The target was a cyclophilin TM1367-like domain-containing protein from Desulfarculaceae.

Target sequence: MPTPVRLVIEGLELLGHLDESPAGRALAVRLPLAWSAQRWGREYYGPLDQPVGEPAGEGRQEMAVGELAYHPESGLLCLFFGPTPMSRGDEPRAAFPVLPVGKLEGDWEALAALGPQAEGRLEAR

Starting binder, a nanobody numbered sequentially along its chain: DVQLQESGGGLVQAGGSLRLSCAASGSLSSFNVVGWWRQAPGKEREFVARITKDGDIKLADSVKGRFTISIDSAENTLALQMNRLKPEDTAVYYCFAFRYRQYWGQGTQVTVSS

Modelled complex:
């Protein structure tokens, strides 16, 4: 079963789910998680307040708007909501392969209006 | 820890050229992407150009046809050749690299007089 979640980031609320992948499940059992994110194009990325191990999975670089991903080697949670400096066109694109873990919906322009650093919290709902 | 150091900035007349260099304390080939951003007074830092590890080059529309980005593997430096400079190119230019986190140089001033 996908885990329903919310991400609260600088007063914005984005709703969605963590998927049933090993990485998605690894995050779900540790909710709630604090997240210290930096801006990189139309992506926020950064460490969680707890590592979630080295879950199995196939990584990819091409992502979708609203997609959450996790990079085990660095402990980074990534939220993509548009092109990044790595993009070749309009697609969200990670700098290196990341494990997709879920998807959020929300006001992407409000998210884009936040600053170069943001504090967030991923919670079960 | 990785250190990036820019050089080659200065004052130049409109229509002139400058070549910026960025030296890295670690191998530039170890980064997923390297590039240049700039920040004009009173403006947000903006993208100029980047090269990915796979060699894909992207330039901002405002500099296409005038700027060229390259890596010198032998000297482990990132370069930005800037031709046909305009007053609008006046900014502090930052060398940038990404692997797991963002690395930024201290910046080098480019001033283009009319």
């Amino acid at each position: 079963m996908p885990t329903p979640v919310r991400l609260v980031i600088e007063g914005l609320e984005l709703l969605g789910h963590l998927d049933e992948s090993p990485a998605g499940r690894a995050l779900a059992v540790r909710l709630p998680l604090a997240w210290s994110a930096q801006r990189w194009g139309r992506e926020y990325y950064g460490p969680l307040d707890q590592p979630v191990g080295e879950p199995a999975g196939e990584g990819r670089q091409e992502m979708a708007v609203g997609e959450l991903a996790y990079h085990p080697e660095s402990g980074l949670l990534c939220l993509f909501f548009g092109p990044t400096p790595m993009s070749r066109g309009d697609e969200p694109r990670a700098a290196f392969p990341v494990l997709p873990v879920g998807k959020l919906e929300g006001d992407w322009e409000a998210l884009a209006a936040l600053g170069p650093q943001a504090e967030g919290r991923l919670e079960a709902r | 820890d990785v250190q990036l150091q820019e050089s080659g900035g200065g004052l130049v007349q409109a229509g002139g050229s400058l070549r910026l260099s960025c030296a890295a304390s670690g191998s530039l080939s170890s980064f997923n992407v390297v590039g240049w951003w700039r920040q004009a007074p009173g403006k947000e830092r903006e993208f100029v150009a980047r090269i990915t590890k796979d060699g894909d080059i992207k330039l901002a529309d405002s500099v296409k046809g005038r700027f060229t980005i390259s890596i010198d593997s032998a000297e482990n430096t990132l370069a930005l050749q800037m031709n046909r400079l305009k007053p609008e190119d006046t900014a502090v230019y930052y060398c940038f690299a990404f692997r797991y986190r963002q690395y930024w140089g201290q910046g080098t001033q480019v001033t283009v007089s009319s």

All structures and effects on binding were computed, and none was tested in an experiment.

## Step 1: Tyr100Trp

The starting binder served as the first template, the best design so far. Its Tyr100, in CDR3, rested against target His71, Ser74 and Phe96. Placed in this template, Tyr100Trp shifted predicted binding unfavorably. The variant could not be positioned reliably, so its contacts offered no explanation.

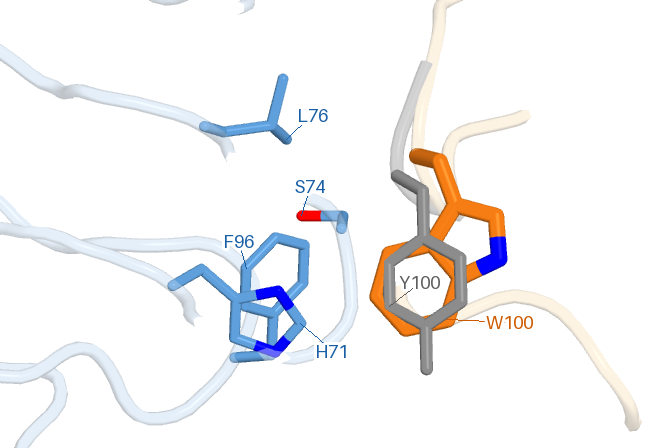
Tyr100Trp near target His71, Ser74, Leu76 and Phe96, with the old side chain gray, the new one orange and target residues blue. These views use one predicted model apiece and draw its polar contacts as dashes; a bond that most other predictions lack is treated as absent in the text.

## Step 2: Phe98Lys

Binder Phe98, in CDR3, lay against target Trp40, Tyr45, Ala95 and Phe96. With Phe98Lys applied, predicted binding was greatly enhanced, and the variant became the template. Lysine kept contact with Trp40 and Ala95 and hydrogen-bonded to Tyr45, while binder Tyr100 gained target Glu73 and some CDR1 and CDR2 contacts lapsed. The site probably suited a flexible carbon chain that could pack while offering a polar tip to the tyrosine hydroxyl.

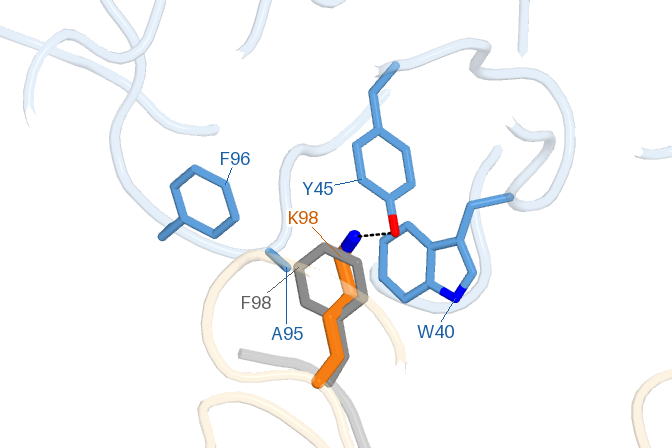
Phe98Lys among target Trp40, Tyr45, Ala95 and Phe96.

## Step 3: Tyr100Trp

Binder Tyr100 now touched target His71, Ser74 and Phe96 and hydrogen-bonded to Glu73. Modeled engagement by the Tyr100Trp variant waned sharply. Tryptophan retained the other contacts but lost Glu73, and binder Phe96 left target Trp40. Despite added contacts in CDR2, the larger ring seemed to sit poorly in this version of CDR3.

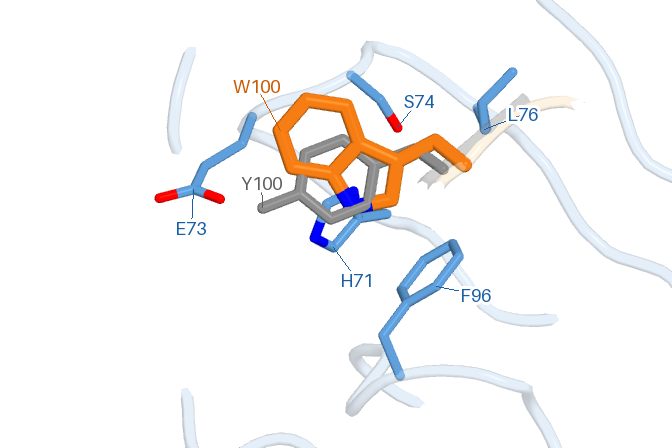
Tyr100Trp beside target His71, Glu73, Ser74 and Phe96.

## Step 4: Gln102Asn

Binder Gln102, in CDR3, packed against target Trp40 and Tyr45, with a hydrogen bond from its backbone to Tyr45. Gln102Asn moved predicted binding far in the unfavorable direction, and no dependable pose emerged. Asparagine carries the same amide on a shorter chain, so reach may have mattered along these target strands.

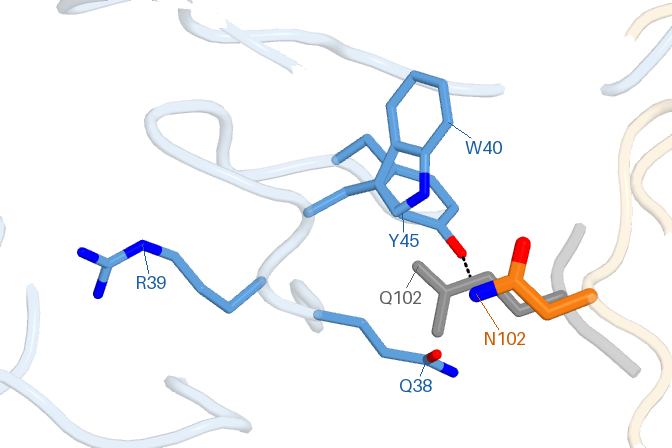
Gln102Asn near target Gln38, Arg39, Trp40 and Tyr45.

## Step 5: Tyr100Trp and Arg101Ile

Binder Tyr100 still contacted target His71, Glu73, Ser74 and Phe96, while neighboring Arg101 only grazed target Tyr45, Pro47, Ser74 and Leu76. With Tyr100Trp and Arg101Ile applied, predicted binding was enhanced, and both were carried forward.

Trp100 covered the same residues as tyrosine, without the Glu73 hydrogen bond. Ile101 packed against Tyr45, and binder Gln102 gained contact with target Gln38 and a hydrogen bond to the Arg39 backbone. This variant differed from that of step 3 only at position 101, which pointed to isoleucine. A compact hydrophobic side chain probably fitted the Tyr45 surface better than a long, charged one.

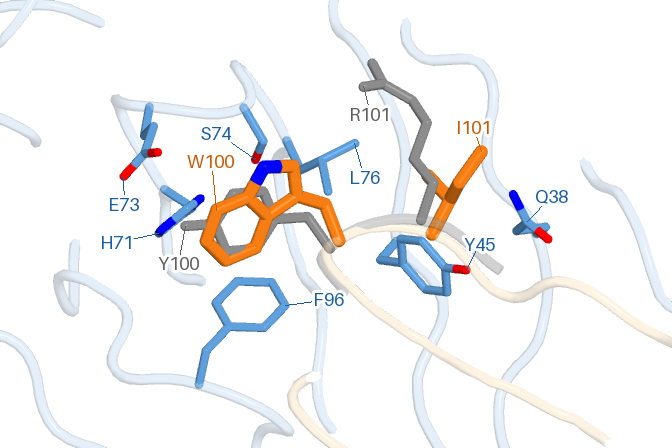
Tyr100Trp and Arg101Ile near target Tyr45, His71, Glu73, Ser74, Leu76 and Phe96.

## Step 6: Gln102Met

Binder Gln102 now touched target Gln38 and Trp40 and hydrogen-bonded to Tyr45 and the Arg39 backbone. The Gln102Met variant was predicted to engage the target less well. Methionine kept the Trp40 contact and the bond from its own backbone to Tyr45, but its side chain made no hydrogen bonds, and binder Lys98 lost its bond to Tyr45. Similar length apparently could not make up for the missing amide.

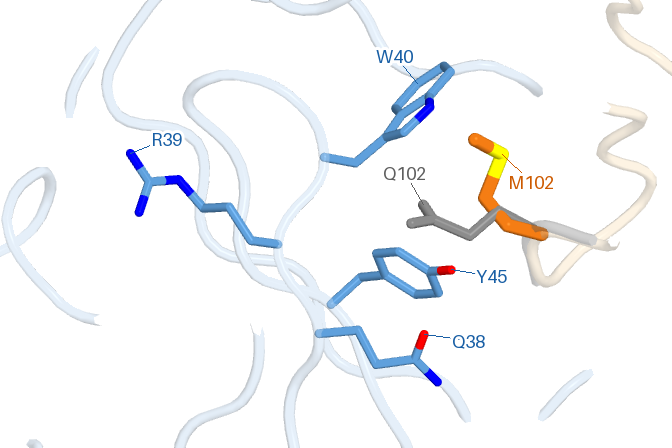
Gln102Met beside target Gln38, Arg39, Trp40 and Tyr45.

## Step 7: Asn32Gln

Binder Asn32, in CDR1, leaned on target Phe96. Asn32Gln left predicted binding about where it was, and the template kept asparagine. The longer glutamine also reached target Ala95, but this small addition seemed to matter little.

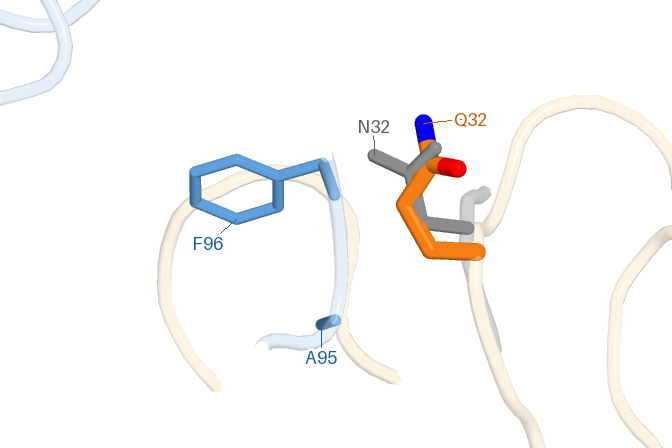
Asn32Gln next to target Ala95 and Phe96.

## Step 8: Thr52Gly

Binder Thr52, in CDR2, sat against target Met86. With Thr52Gly applied, binding was expected to improve, and the variant became the template. Glycine hardly reached Met86, while binder Val33 gained contact with target Ala95. Removing the branched side chain may have let nearby loops settle better, although the contacts did not clearly explain the gain.

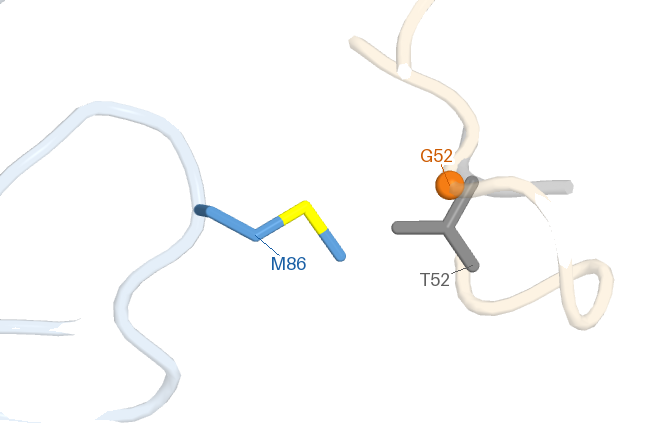
Thr52Gly next to target Met86.

## Step 9: Trp100Tyr

Binder Trp100 lay across target His71, Glu73, Ser74 and Phe96. Modeled engagement by the Trp100Tyr variant persisted essentially unchanged, and tryptophan stayed. Tyrosine covered the same patch and restored the hydrogen bond to Glu73. Either ring evidently served in this template, supporting isoleucine as the source of the gain in step 5.

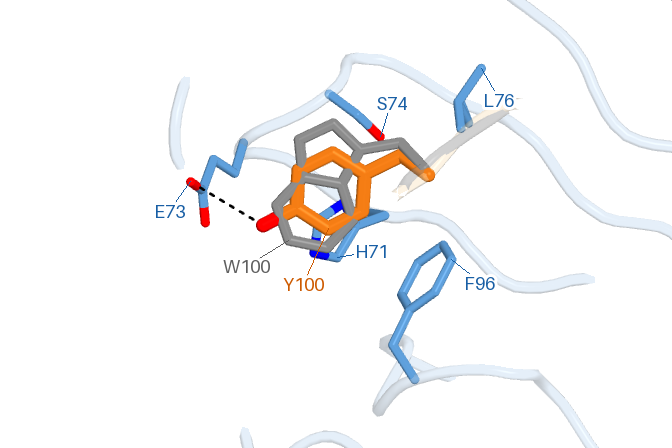
Trp100Tyr beside target His71, Glu73, Ser74 and Phe96.

## Step 10: Gln102Tyr

Binder Gln102 was hydrogen-bonded to target Gln38, Tyr45 and the Arg39 backbone. Placed in the template, Gln102Tyr shifted predicted binding very unfavorably. The model found no trustworthy arrangement for the complex. A rigid ring was probably unable to reproduce the amide's hydrogen bonds in the space available.

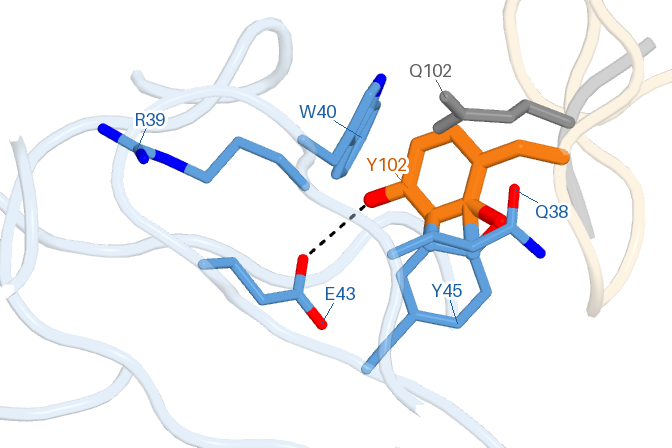
Gln102Tyr near target Gln38, Arg39, Trp40 and Tyr45.

## Step 11: Arg50Ser

Binder Arg50, in CDR2, hydrogen-bonded to the backbone of target Pro85 and Met86 and packed against Met86. With Arg50Ser applied, predicted binding was severely reduced. Serine made no lasting contact, and a new bond from binder Lys58 to the Pro85 backbone did not compensate. Arginine's reach and hydrogen-bond donors likely suited the backbone carbonyls of this target loop.

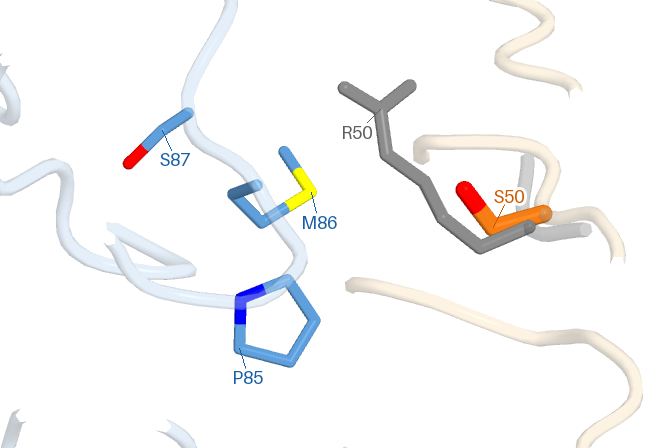
Arg50Ser facing target Pro85, Met86 and Ser87.

## Step 12: Asp54Leu and Phe96Tyr

Binder Asp54, in CDR2, had no persistent contact, while binder Phe96, in CDR3, rested on target Trp40. Predicted engagement by the variant carrying Asp54Leu and Phe96Tyr fell steeply. Its placement was uncertain, and neither substitution was tried alone, so the loss could not be assigned to either.

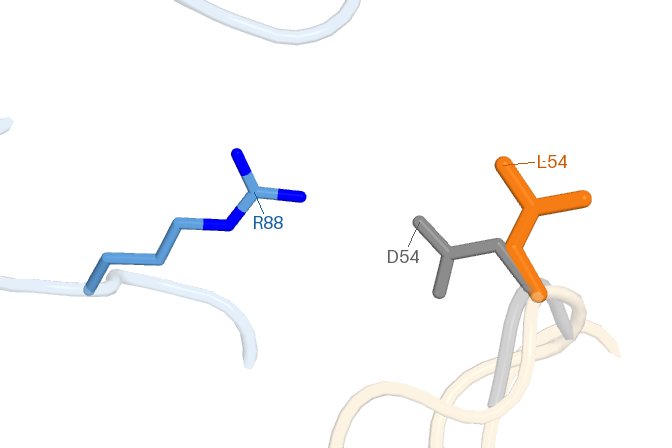
Asp54Leu near target Arg88, with the variant overlaid on the template's pose.

## Step 13: Ile101Arg

Binder Ile101 packed against target Tyr45 and Leu76. Returning to arginine with Ile101Arg shifted predicted binding strongly for the worse and left no reliable pose. As in step 3, Trp100 fared badly beside Arg101, reinforcing the inference that this patch preferred a hydrophobic partner.

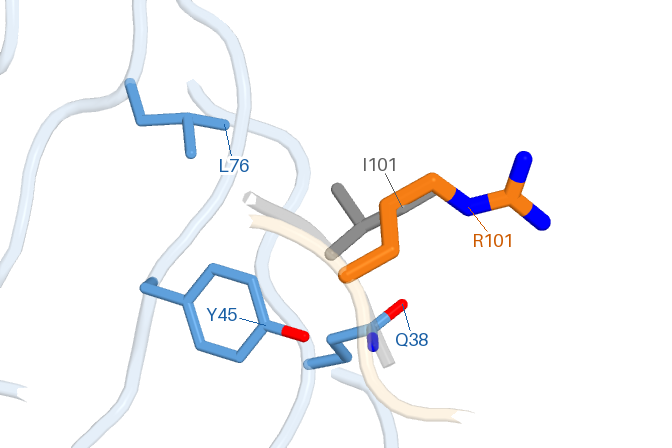
Ile101Arg near target Gln38, Tyr45 and Leu76.

## Step 14: Asp56Gln

Binder Asp56, in CDR2, formed a salt bridge with target Arg88. With Asp56Gln applied, binding was expected to be reduced. Glutamine still touched and hydrogen-bonded to Arg88, but binder Val33 lost target Ala95. The neutral amide may have been a poorer partner for arginine than the carboxylate.

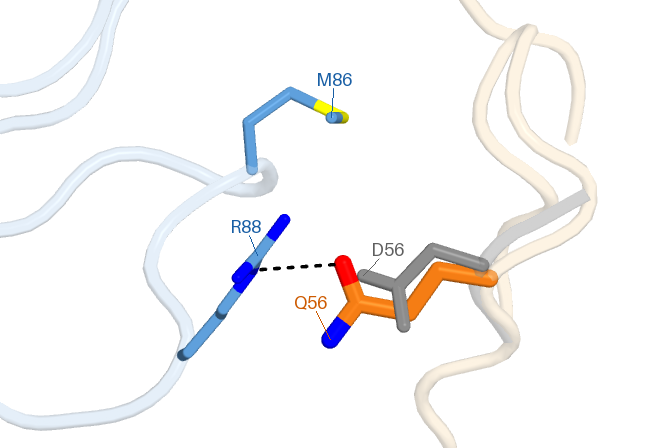
Asp56Gln beside target Met86 and Arg88.

## Step 15: Arg50Lys and Gln102Lys

Binder Arg50 held the backbone of target Pro85 and Met86, while binder Gln102 bonded to target Gln38, Arg39 and Tyr45. With Arg50Lys and Gln102Lys together, modeled engagement waned drastically, and the binder could not be placed with confidence. Lysine lacks both arginine's broad guanidinium group and glutamine's hydrogen-bond acceptor, so either substitution could have contributed.

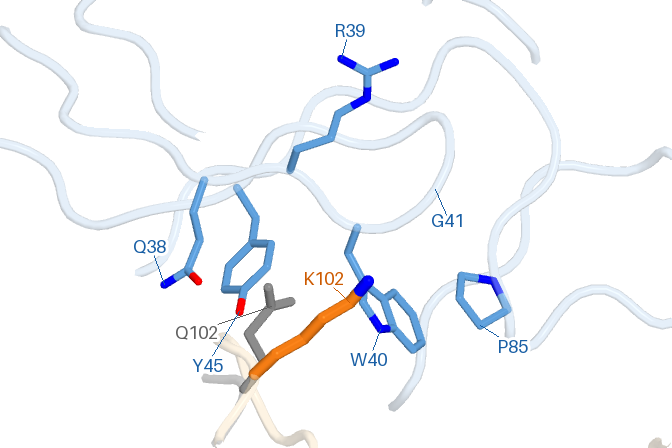
Gln102Lys near target Gln38, Arg39, Trp40 and Tyr45, with the variant superimposed on the template's pose.

## Step 16: Trp100Leu

Binder Trp100 spanned target His71, Glu73, Ser74 and Phe96. Trp100Leu caused a large unfavorable shift in predicted binding. Of those residues, leucine reached only Phe96. Binder Val33, Phe96 and Ile101 also lost contact with target Ala95, Trp40 and Leu76, respectively. The patch appeared to need a broad aromatic face, which hydrophobicity alone did not replace.

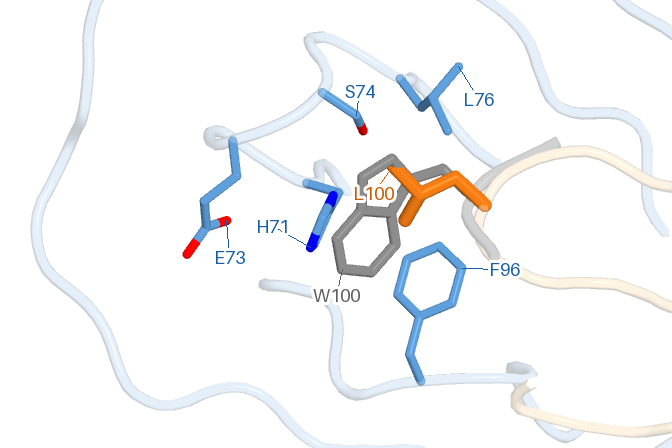
Trp100Leu near target His71, Glu73, Ser74 and Phe96.

## Step 17: Asp54Val

Binder Asp54 still had no stable partner on the target. With Asp54Val applied, predicted binding was roughly maintained, and the template kept aspartate. Valine likewise made no sustained contact. Other contacts were traded, with binder Lys98 and Gln102 gaining some and Asp56 losing its salt bridge to target Arg88, which suggested that the bridge was not indispensable. Tolerance of valine also cast suspicion on Phe96Tyr in step 12, without settling the matter.

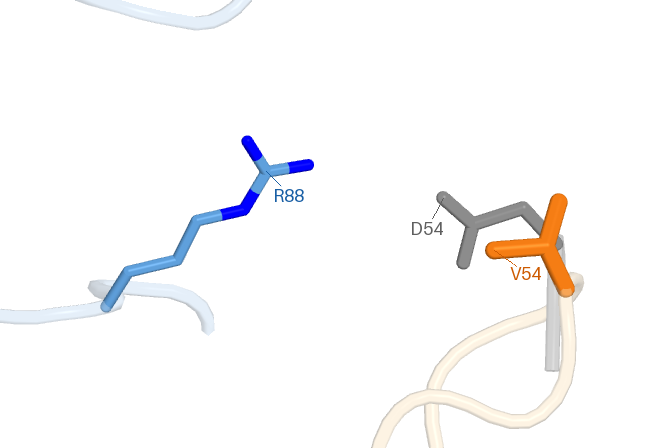
Asp54Val near target Arg88.

## Step 18: Gln102Met

Binder Gln102, now in the template containing Gly52, bonded to target Gln38, Tyr45 and the Arg39 backbone. Predicted engagement by the Gln102Met variant declined markedly, more than in step 6. Methionine again kept only Trp40 packing and its backbone bond to Tyr45. Binder Lys98 lost its Tyr45 bond, and binder Val33 and Phe96 lost contacts too, suggesting that the amide helped seat its neighbors.

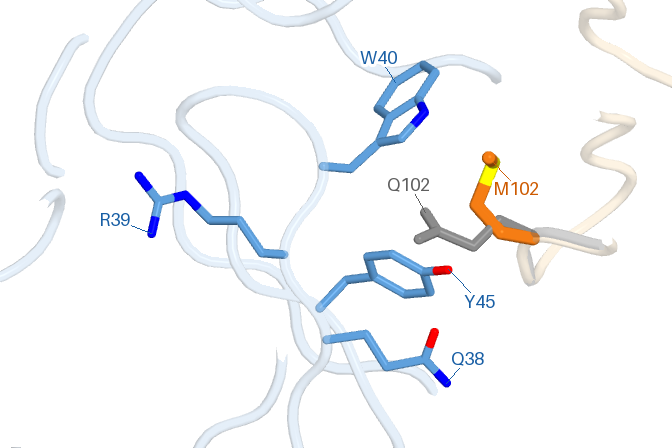
Gln102Met among target Gln38, Arg39, Trp40 and Tyr45.

## Final design

The best design overall was the template from step 8, carrying Thr52Gly, Phe98Lys, Tyr100Trp and Arg101Ile. It was predicted to bind far better than the starting nanobody, with a confidently modeled interface.

Final sequence: DVQLQESGGGLVQAGGSLRLSCAASGSLSSFNVVGWWRQAPGKEREFVARIGKDGDIKLADSVKGRFTISIDSAENTLALQMNRLKPEDTAVYYCFAKRWIQYWGQGTQVTVSS

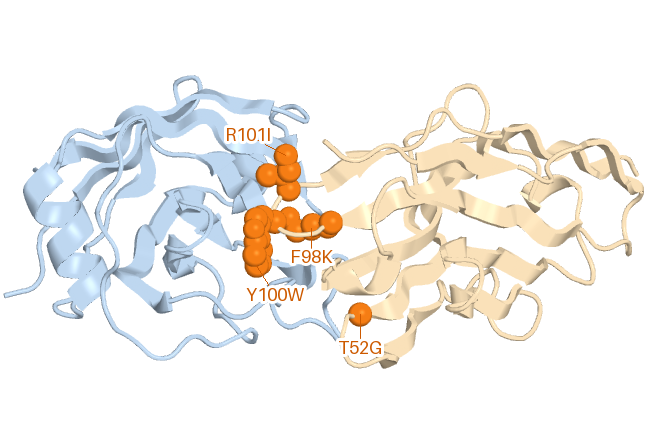
The final complex, with the target pale blue, the binder pale orange and the side chains that differ from the start as orange spheres.

## What the target favored

The predictions favored a CDR3 organized around target Tyr45. This meant lysine at binder position 98 to pack on target Trp40 and bond to Tyr45, hydrophobic isoleucine at 101 against Tyr45 and Leu76, and glutamine at 102 to bond to Gln38, Arg39 and Tyr45. Position 100 called for an aromatic ring over target His71, Glu73, Ser74 and Phe96. Tyrosine served throughout, whereas tryptophan matched it only alongside Ile101.

In CDR2, the models favored Arg50 against the backbone of target Pro85 and Met86, glycine over threonine at 52, and, less firmly, aspartate at 56 facing target Arg88. Binder Val33, framework Trp37 and Phe96 supplied packing, but their individual contributions were not tested. Positions 32 and 54 tolerated glutamine and valine, respectively.

The predictions argued against shortening Gln102 or replacing its amide, cutting Arg50 down to serine, putting leucine at 100, and pairing Trp100 with Arg101.